Target, a PadR family transcriptional regulator from Bacillota (possibly one domain of it): MPKKSIYFKFDMLILSLLKQRDCCGYEITNSIKELSDGVIDIKEGSLYPSLYKMVDKGYISSKDEYVNRKLRVYYHIEDAGKEYLEQLIKEYLL

Starting nanobody binder: DVQLVESGGGLVQAGGSLRLSCAASGFTFSYYIMYWGRQAPGKGREWVSGIDPFGDITAYASSVKGRFTISRDNAKNTLYLQMNNLKPEDTALYYCARVNLLGPSLGDLVYWGQGTQVTVSS

Backbone model:
């Protein structure tokens, strides 16, 4: 089974998290750190290529929320993203 | 601490059935791809089956396809392997494994349990 790149694995992990619940970028980076037992400790900036691509493709959507005049961007998995996640997992397992 | 504890092994006659369980703790079980593997005496480890985090997508080694069924119950943090029509060739130590996708220098391998013995008599 061919492995693509580290970004391919990040897409699968990000979509798996969002299928569980909506998350902001900080929550995604914290979850990735937890899921790697601390081995992967990345900044939100490292996620943005994957997040922007998936928003552009319609796999996820973003919503700006203002809490105490601070901007937070929350991500939500769309049906196309669930289908893409299924494809990624099949390519990994099969 | 991450723990995987297998159970349900034993001695069974050929053609029989067993159901293995793997109790997981110390991590968020529902986020991980899980495997079953086995190791027969004097042999290397053999991948048996895998399942996606949601229980929707499964895969099997050709030697067990149609006879074994992997499943999971994320509410109980438990992975299962239903083994039907068992053959003497299925005799092995069976272990579950958590797939760690986030460590390519450490591999996509696998934190695994200690295993449960399955012995199939002819």
């Amino acid at each position: 089974m061919p492995k693509k790149s580290i970004y391919f694995k990040f897409d699968m992990l990000i979509l798996s998290l969002l299928k569980q619940r909506d998350c902001c970028g900080y929550e995604i980076t914290n979850s990735i750190k937890e899921l790697s037992d601390g081995v992967i400790d990345i900044k939100e900036g490292s996620l943005y290529p994957s997040l922007y691509k998936m928003v552009d493709k319609g796999y996820i959507s973003s919503k700006d929320e203002y809490v105490n005049r601070k901007l937070r961007v929350y991500y939500h998995i769309e049906d196309a993203g669930k289908e893409y996640l299924e494809q990624l997992i099949k390519e990994y397992l099969l | 601490d991450v723990q995987l504890v297998e159970s349900g092994g034993g001695l069974v006659q050929a053609g029989g059935s067993l159901r293995l369980s793997c109790a997981a703790s110390g991590f968020t079980f529902s986020y991980y791809i899980m495997y079953w593997g086995r190791q027969a005496p004097g042999k290397g480890r053999e991948w048996v089956s895998g399942i996606d985090p949601f229980g929707d997508i499964t895969a099997y080694a050709s030697s067990v396809k149609g006879r074994f069924t992997i499943s999971r119950d994320n509410a109980k943090n438990t992975l299962y392997l239903q083994m039907n029509n068992l053959k003497p060739e299925d005799t092995a130590l069976y272990y579950c494994a958590r797939v760690n996708l986030l460590g390519p220098s450490l591999g996509d391998l696998v934190y695994w349990g200690q295993g449960t013995q399955v012995t199939v008599s002819s």

Residues are numbered sequentially along each chain. Every structure and outcome here is computed, with nothing measured in an experiment.

The target site is mostly helical. It offers hydrophobic surface at Met12, Leu13, Leu35, Ile89, Tyr92 and Leu93, alongside charged Lys9, Lys19 and Asp37. The binder meets it with all three loops, CDR1, CDR2 and CDR3. Each mutant edits the baseline, the best binder so far, and only improvements carry forward.

## Mutant 1: CDR1 and CDR2

Were the binder to carry I33L and I57S, how would it fare?

Result: Likely worse than the baseline. Leu33 keeps target Tyr92 and adds Leu93, but Ser57 only grazes target Glu86, Ile89, Lys90 and Leu93, where isoleucine packs. That loss plausibly outweighs the gain.

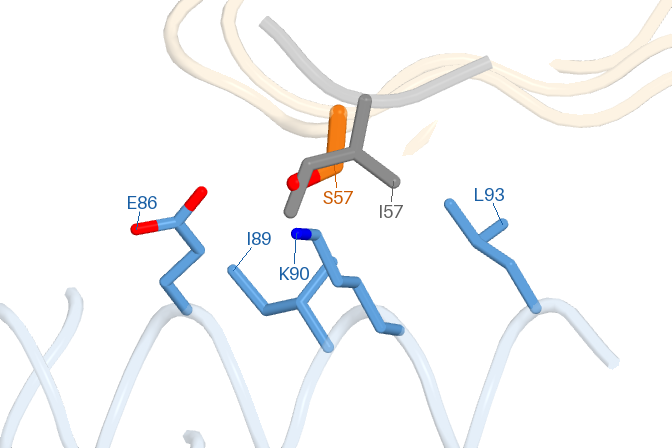
I57S, with the old side chain gray, the new orange, and target Glu86, Ile89, Lys90 and Leu93 blue. Each close-up shows one of several predicted models, with close polar atoms joined by dashes; the text counts only contacts that most of the models share.

## Mutant 2: CDR2

How do P53W and I57D affect the favourability of binding?

Result: It is predicted to fall sharply. No reliable pose emerges. Tryptophan may crowd a spot where Pro53 brushes target Ile89, while Asp57 would replace hydrophobic packing with negative charge near target Glu86.

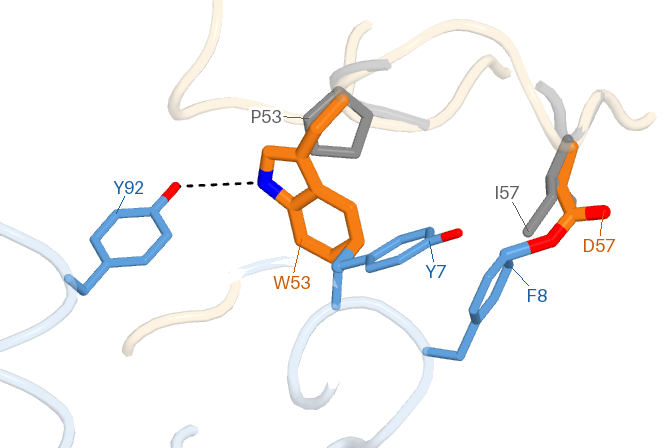
P53W and I57D, the old binder overlaid on the new pose, with target Tyr7, Phe8 and Tyr92.

## Mutant 3: CDR2 and CDR3

Any binding penalty from I51R and L101Q?

Result: Yes, a large predicted penalty. The binder's placement becomes uncertain. In the baseline, Ile51 skims target Leu93 and Leu101 rests on target Met12 and Tyr92, surfaces that probably suit polar replacements poorly.

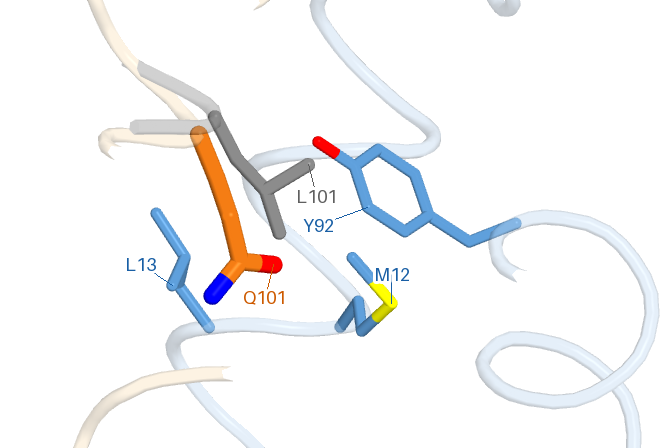
L101Q with target Met12, Leu13 and Tyr92.

## Mutant 4: CDR2 and CDR3

How would a binder carrying D56E and L101I fare?

Result: Likely better than the baseline. Glu56, one carbon longer than aspartate, turns a marginal contact with target Lys19 into a salt bridge. Ile101 keeps target Met12 and trades Tyr92 for Leu13. Either edit could be responsible, and both carry forward.

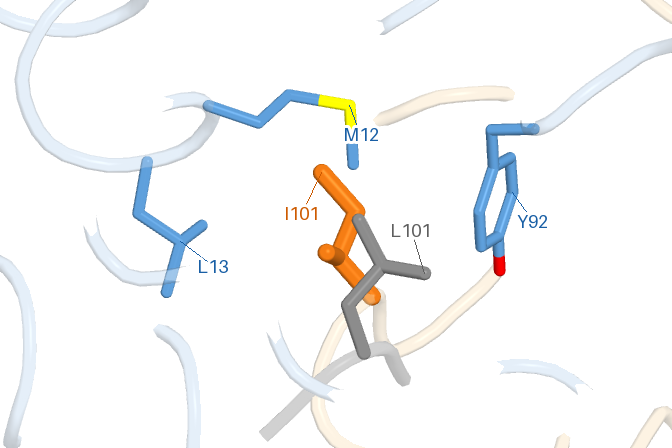
L101I with target Met12, Leu13 and Tyr92.

## Mutant 5: CDR2 and CDR3

What do D52F and V110L do to the favourability of binding?

Result: It drops steeply in the prediction. Binder Asp52 lies against target Ile89, while binder Val110 has no stable contact. Phenylalanine may be too bulky, but there is no dependable pose to check.

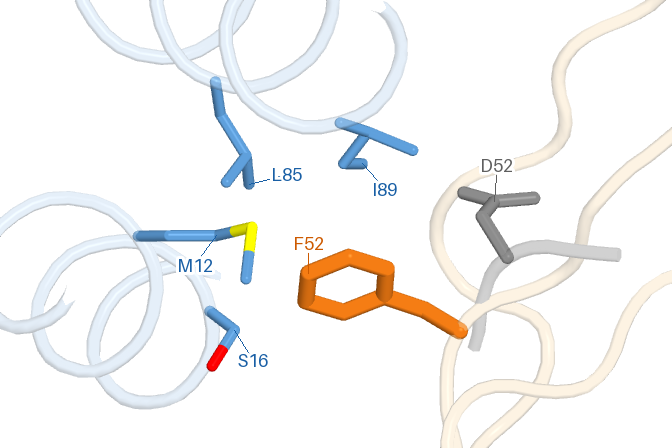
D52F with target Met12, Ser16, Leu85 and Ile89.

## Mutant 6: CDR1 and CDR2

Any binding penalty from S30H and F54W?

Result: None; the prediction is a bonus. Trp54 retains target Ser16, Lys19 and Gln20, and its larger ring also reaches Leu85. His30 keeps serine's backbone hydrogen bond to target Gln20. The added packing may explain the gain, though neither edit is tested alone. Both are kept.

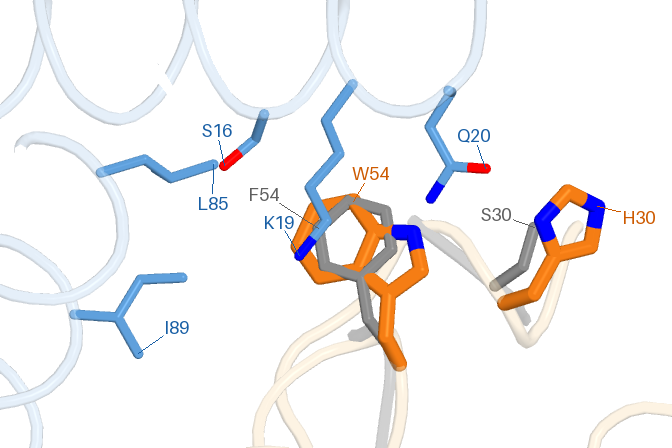
S30H and F54W with target Ser16, Lys19, Gln20 and Leu85.

## Mutant 7: CDR1 and CDR2

With I33V and W54F, how would the binder compare?

Result: Likely far worse than the baseline. Phe54 gives up target Ser16 and Leu85, and the shorter Val33 meets target Leu93 instead of Tyr92. The pose shifts and binder Val99 also leaves Tyr92, suggesting that the larger side chains help seat the loops.

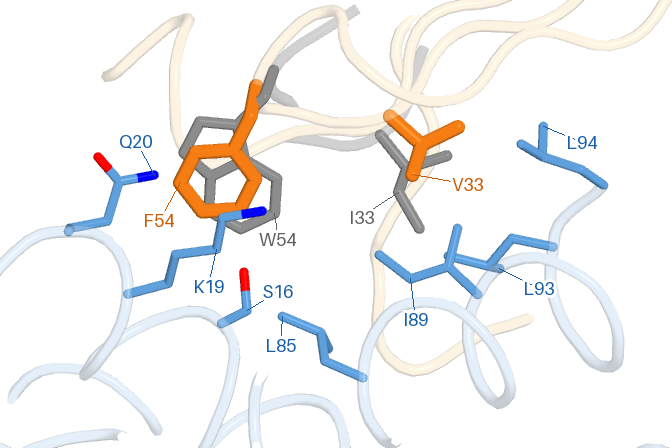
I33V and W54F with target Ser16, Lys19, Gln20, Leu85 and Leu93.

## Mutant 8: CDR2 and CDR3

How do T58A and D108P affect the favourability of binding?

Result: It is predicted to rise. Position 58 makes no lasting contact either way. Pro108 surrenders a salt bridge to target Lys9 and a hydrogen bond to Tyr92. However, binder Ile101 gains a backbone hydrogen bond to Lys9, and binder Leu102 now packs against target Ile6 and Lys9. Proline's rigidity may reshape CDR3. Both edits join the baseline.

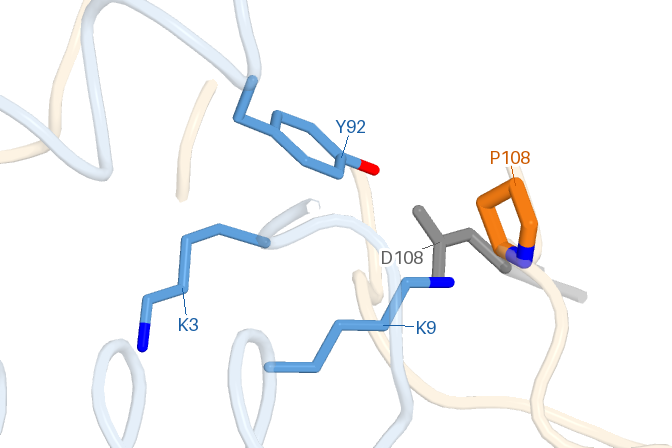
D108P with target Lys3, Lys9 and Tyr92.

## Mutant 9: CDR2

Any binding penalty from W54Y and A59L?

Result: Yes, a heavy one is predicted. The pose is unresolved. Tyrosine may not span tryptophan's patch from target Ser16 to Leu85, and leucine may overfill Ala59's place against target Leu93 and Leu94.

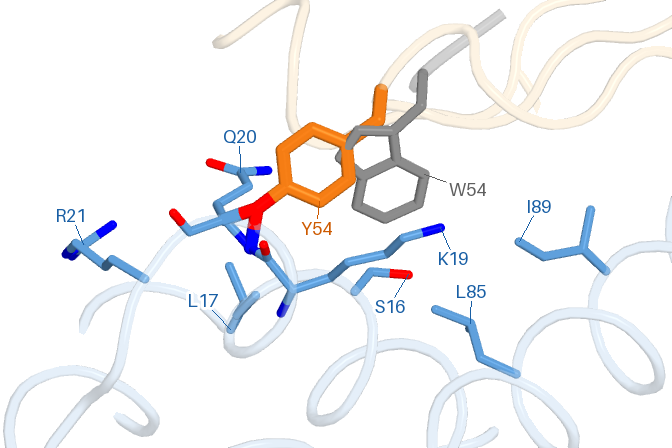
W54Y with target Ser16, Lys19, Gln20 and Leu85.

## Mutant 10: CDR2

Were the binder to carry W54N and I57W, how would it fare?

Result: Likely far worse than the baseline. No convincing pose forms. Asn54 presumably forfeits the ring's broad packing, while Trp57 may not fit where isoleucine meets target Glu86, Ile89 and Lys90.

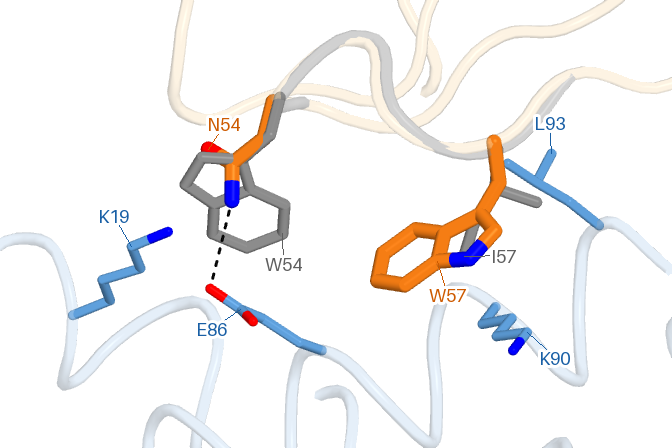
W54N and I57W, the old binder overlaid on the new pose, with target Lys19, Glu86, Lys90 and Leu93.

## Mutant 11: CDR2 and CDR3

What do I51L and N100I do to the favourability of binding?

Result: It is predicted to fall. Position 51 still only skims target Leu93. Ile100 lies against target Ser36 and Asp37 but cannot make asparagine's hydrogen bond to Asp37, and binder Ile101 loses its bond to target Lys9. Packing seemingly fails to repay these losses.

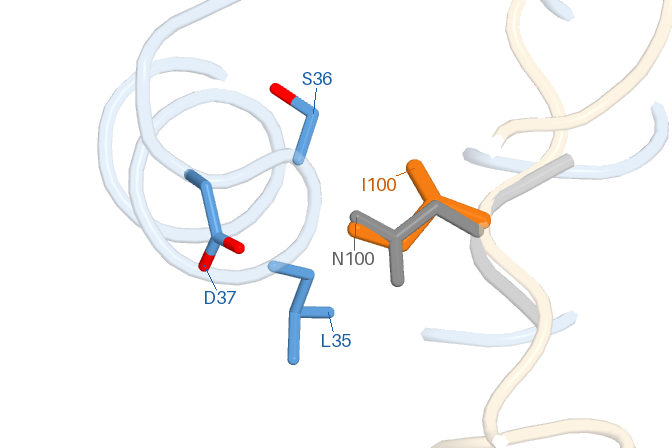
N100I with target Leu35, Ser36 and Asp37.

## Mutant 12: CDR1 and CDR2

Any binding penalty from Y31I and I57T?

Result: Yes, a severe computed penalty. The binder cannot be placed reliably. Ile31 lacks the ring that covers target Gln20 and Leu35, and Thr57 offers target Ile89 less hydrophobic surface. Either could matter.

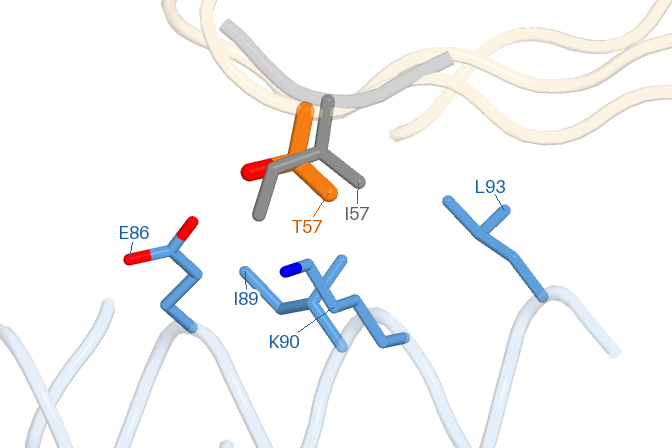
I57T with target Glu86, Ile89, Lys90 and Leu93.

## Mutant 13: CDR1 and CDR3

How would a binder carrying Y32A and P108L fare?

Result: Likely far worse than the baseline. Ala32 loses tyrosine's contact with target Leu35, and Leu108 loses even proline's light touch on target Lys9 and Tyr92. CDR3 hydrogen bonds to target Asp37 and Lys9 also disappear, perhaps because the loop loosens.

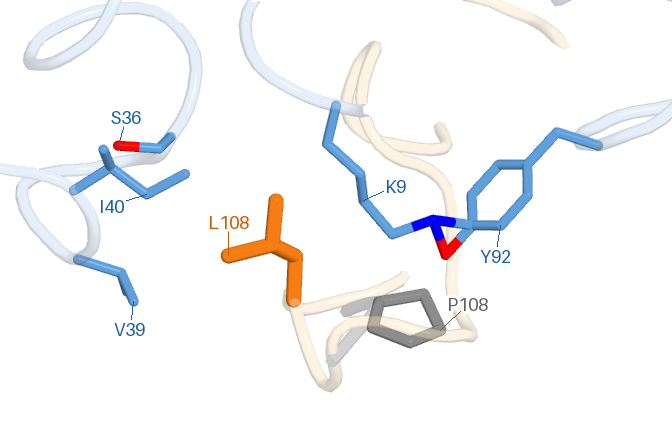
P108L with target Lys9, Val39, Ile40 and Tyr92.

## Mutant 14: CDR3

How do V99I and I101V affect the favourability of binding?

Result: It goes down in the prediction. Ile99, though larger, has less contact with target Tyr92. The smaller Val101 keeps target Leu13 but loses Lys9, Met12 and Tyr92. Exact shape appears to matter here.

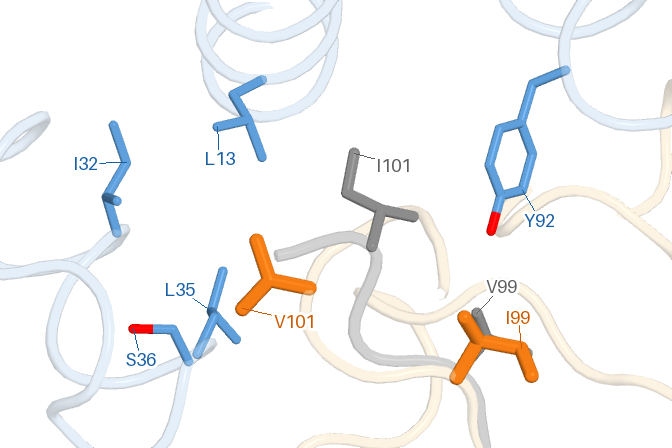
V99I and I101V, the old binder overlaid on the new pose, with target Leu13, Leu35 and Tyr92.

## Mutant 15: CDR1 and CDR3

Any binding penalty from I33G and I101M?

Result: Yes, a penalty is expected. Gly33 has no side chain to lay against target Tyr92. Flexible Met101 keeps target Leu13 and finds Leu35, but leaves Lys9, Met12 and Tyr92. The binder shifts, possibly for want of those anchors.

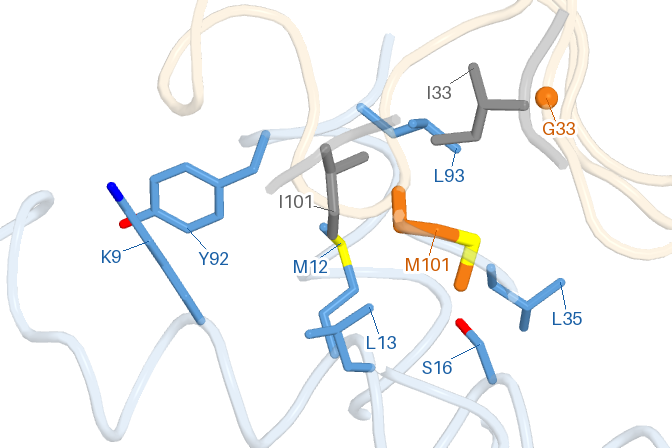
I33G and I101M with target Met12, Leu13, Leu35 and Tyr92.

## Mutant 16: CDR1 and CDR3

With Y31D and G107E, how would the binder compare?

Result: Likely far worse than the baseline. Asp31 scarcely reaches target Gln20 and Leu35, where tyrosine packs. Glu107 forms no salt bridge with target Lys9, which glycine brushes, and binder Ile101 loses its hydrogen bond to that lysine. Nearby positive charge apparently does not ensure that an acid pairs up.

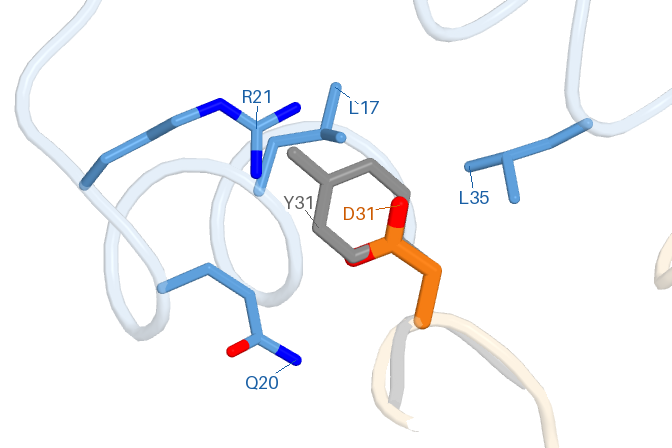
Y31D with target Leu17, Gln20, Arg21 and Leu35.

## Mutant 17: CDR2 and CDR3

What do I57D and I101L do to the favourability of binding?

Result: It is predicted to drop sharply. No trustworthy pose remains. The starting binder accommodates Leu101, so suspicion falls mainly on Asp57, whose charge may repel target Glu86.

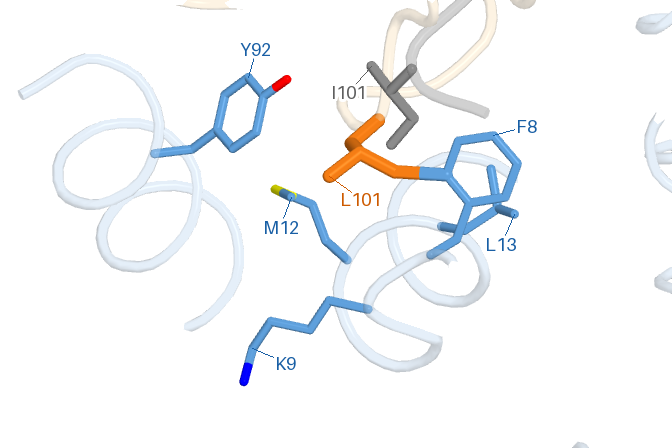
I101L with target Lys9, Met12, Leu13 and Tyr92.

## What the predictions favor

The best design is mutant 8, which carries S30H, F54W, D56E, T58A, L101I and D108P. It is predicted to be far better than the start, with a confidently modelled interface.

Final binder: DVQLVESGGGLVQAGGSLRLSCAASGFTFHYYIMYWGRQAPGKGREWVSGIDPWGEIAAYASSVKGRFTISRDNAKNTLYLQMNNLKPEDTALYYCARVNILGPSLGPLVYWGQGTQVTVSS

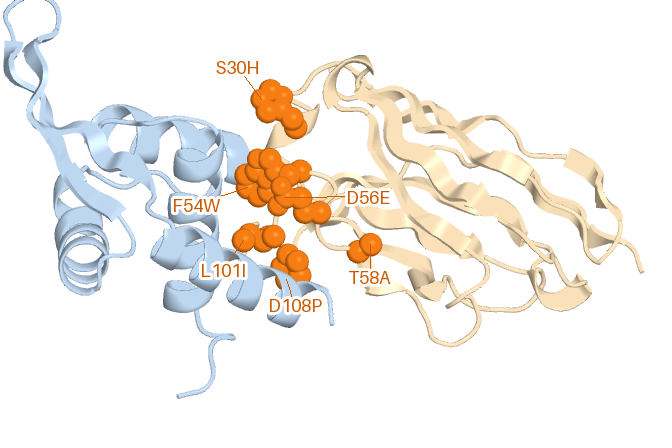
The final complex, with the target pale blue, the binder pale orange and side chains that differ from the start as orange spheres.

Because the edits come in pairs, preferences at single positions are inferences. In CDR1, the predictions favor aromatic Tyr31 and Tyr32 against target Leu35, and Ile33 against target Tyr92.

In CDR2, they favor a broad Trp54 reaching target Leu85, a Glu56 long enough to pair with target Lys19, and hydrophobic Ile57 on target Ile89. Binder positions 52 and 59 seem best kept small.

In CDR3, they favor branched Val99 on target Tyr92, Ile101 and Leu102 around target Leu13, and proline at 108. Binder Arg98 and Asn100 supply polar partners for target Asp37.

The predictions argue against making the hydrophobic anchors polar, shrinking the aromatic rings, or disturbing CDR3's hydrogen bonds to target Lys9 and Asp37. Every mutant that replaces binder Ile33 or Ile57 fares worse.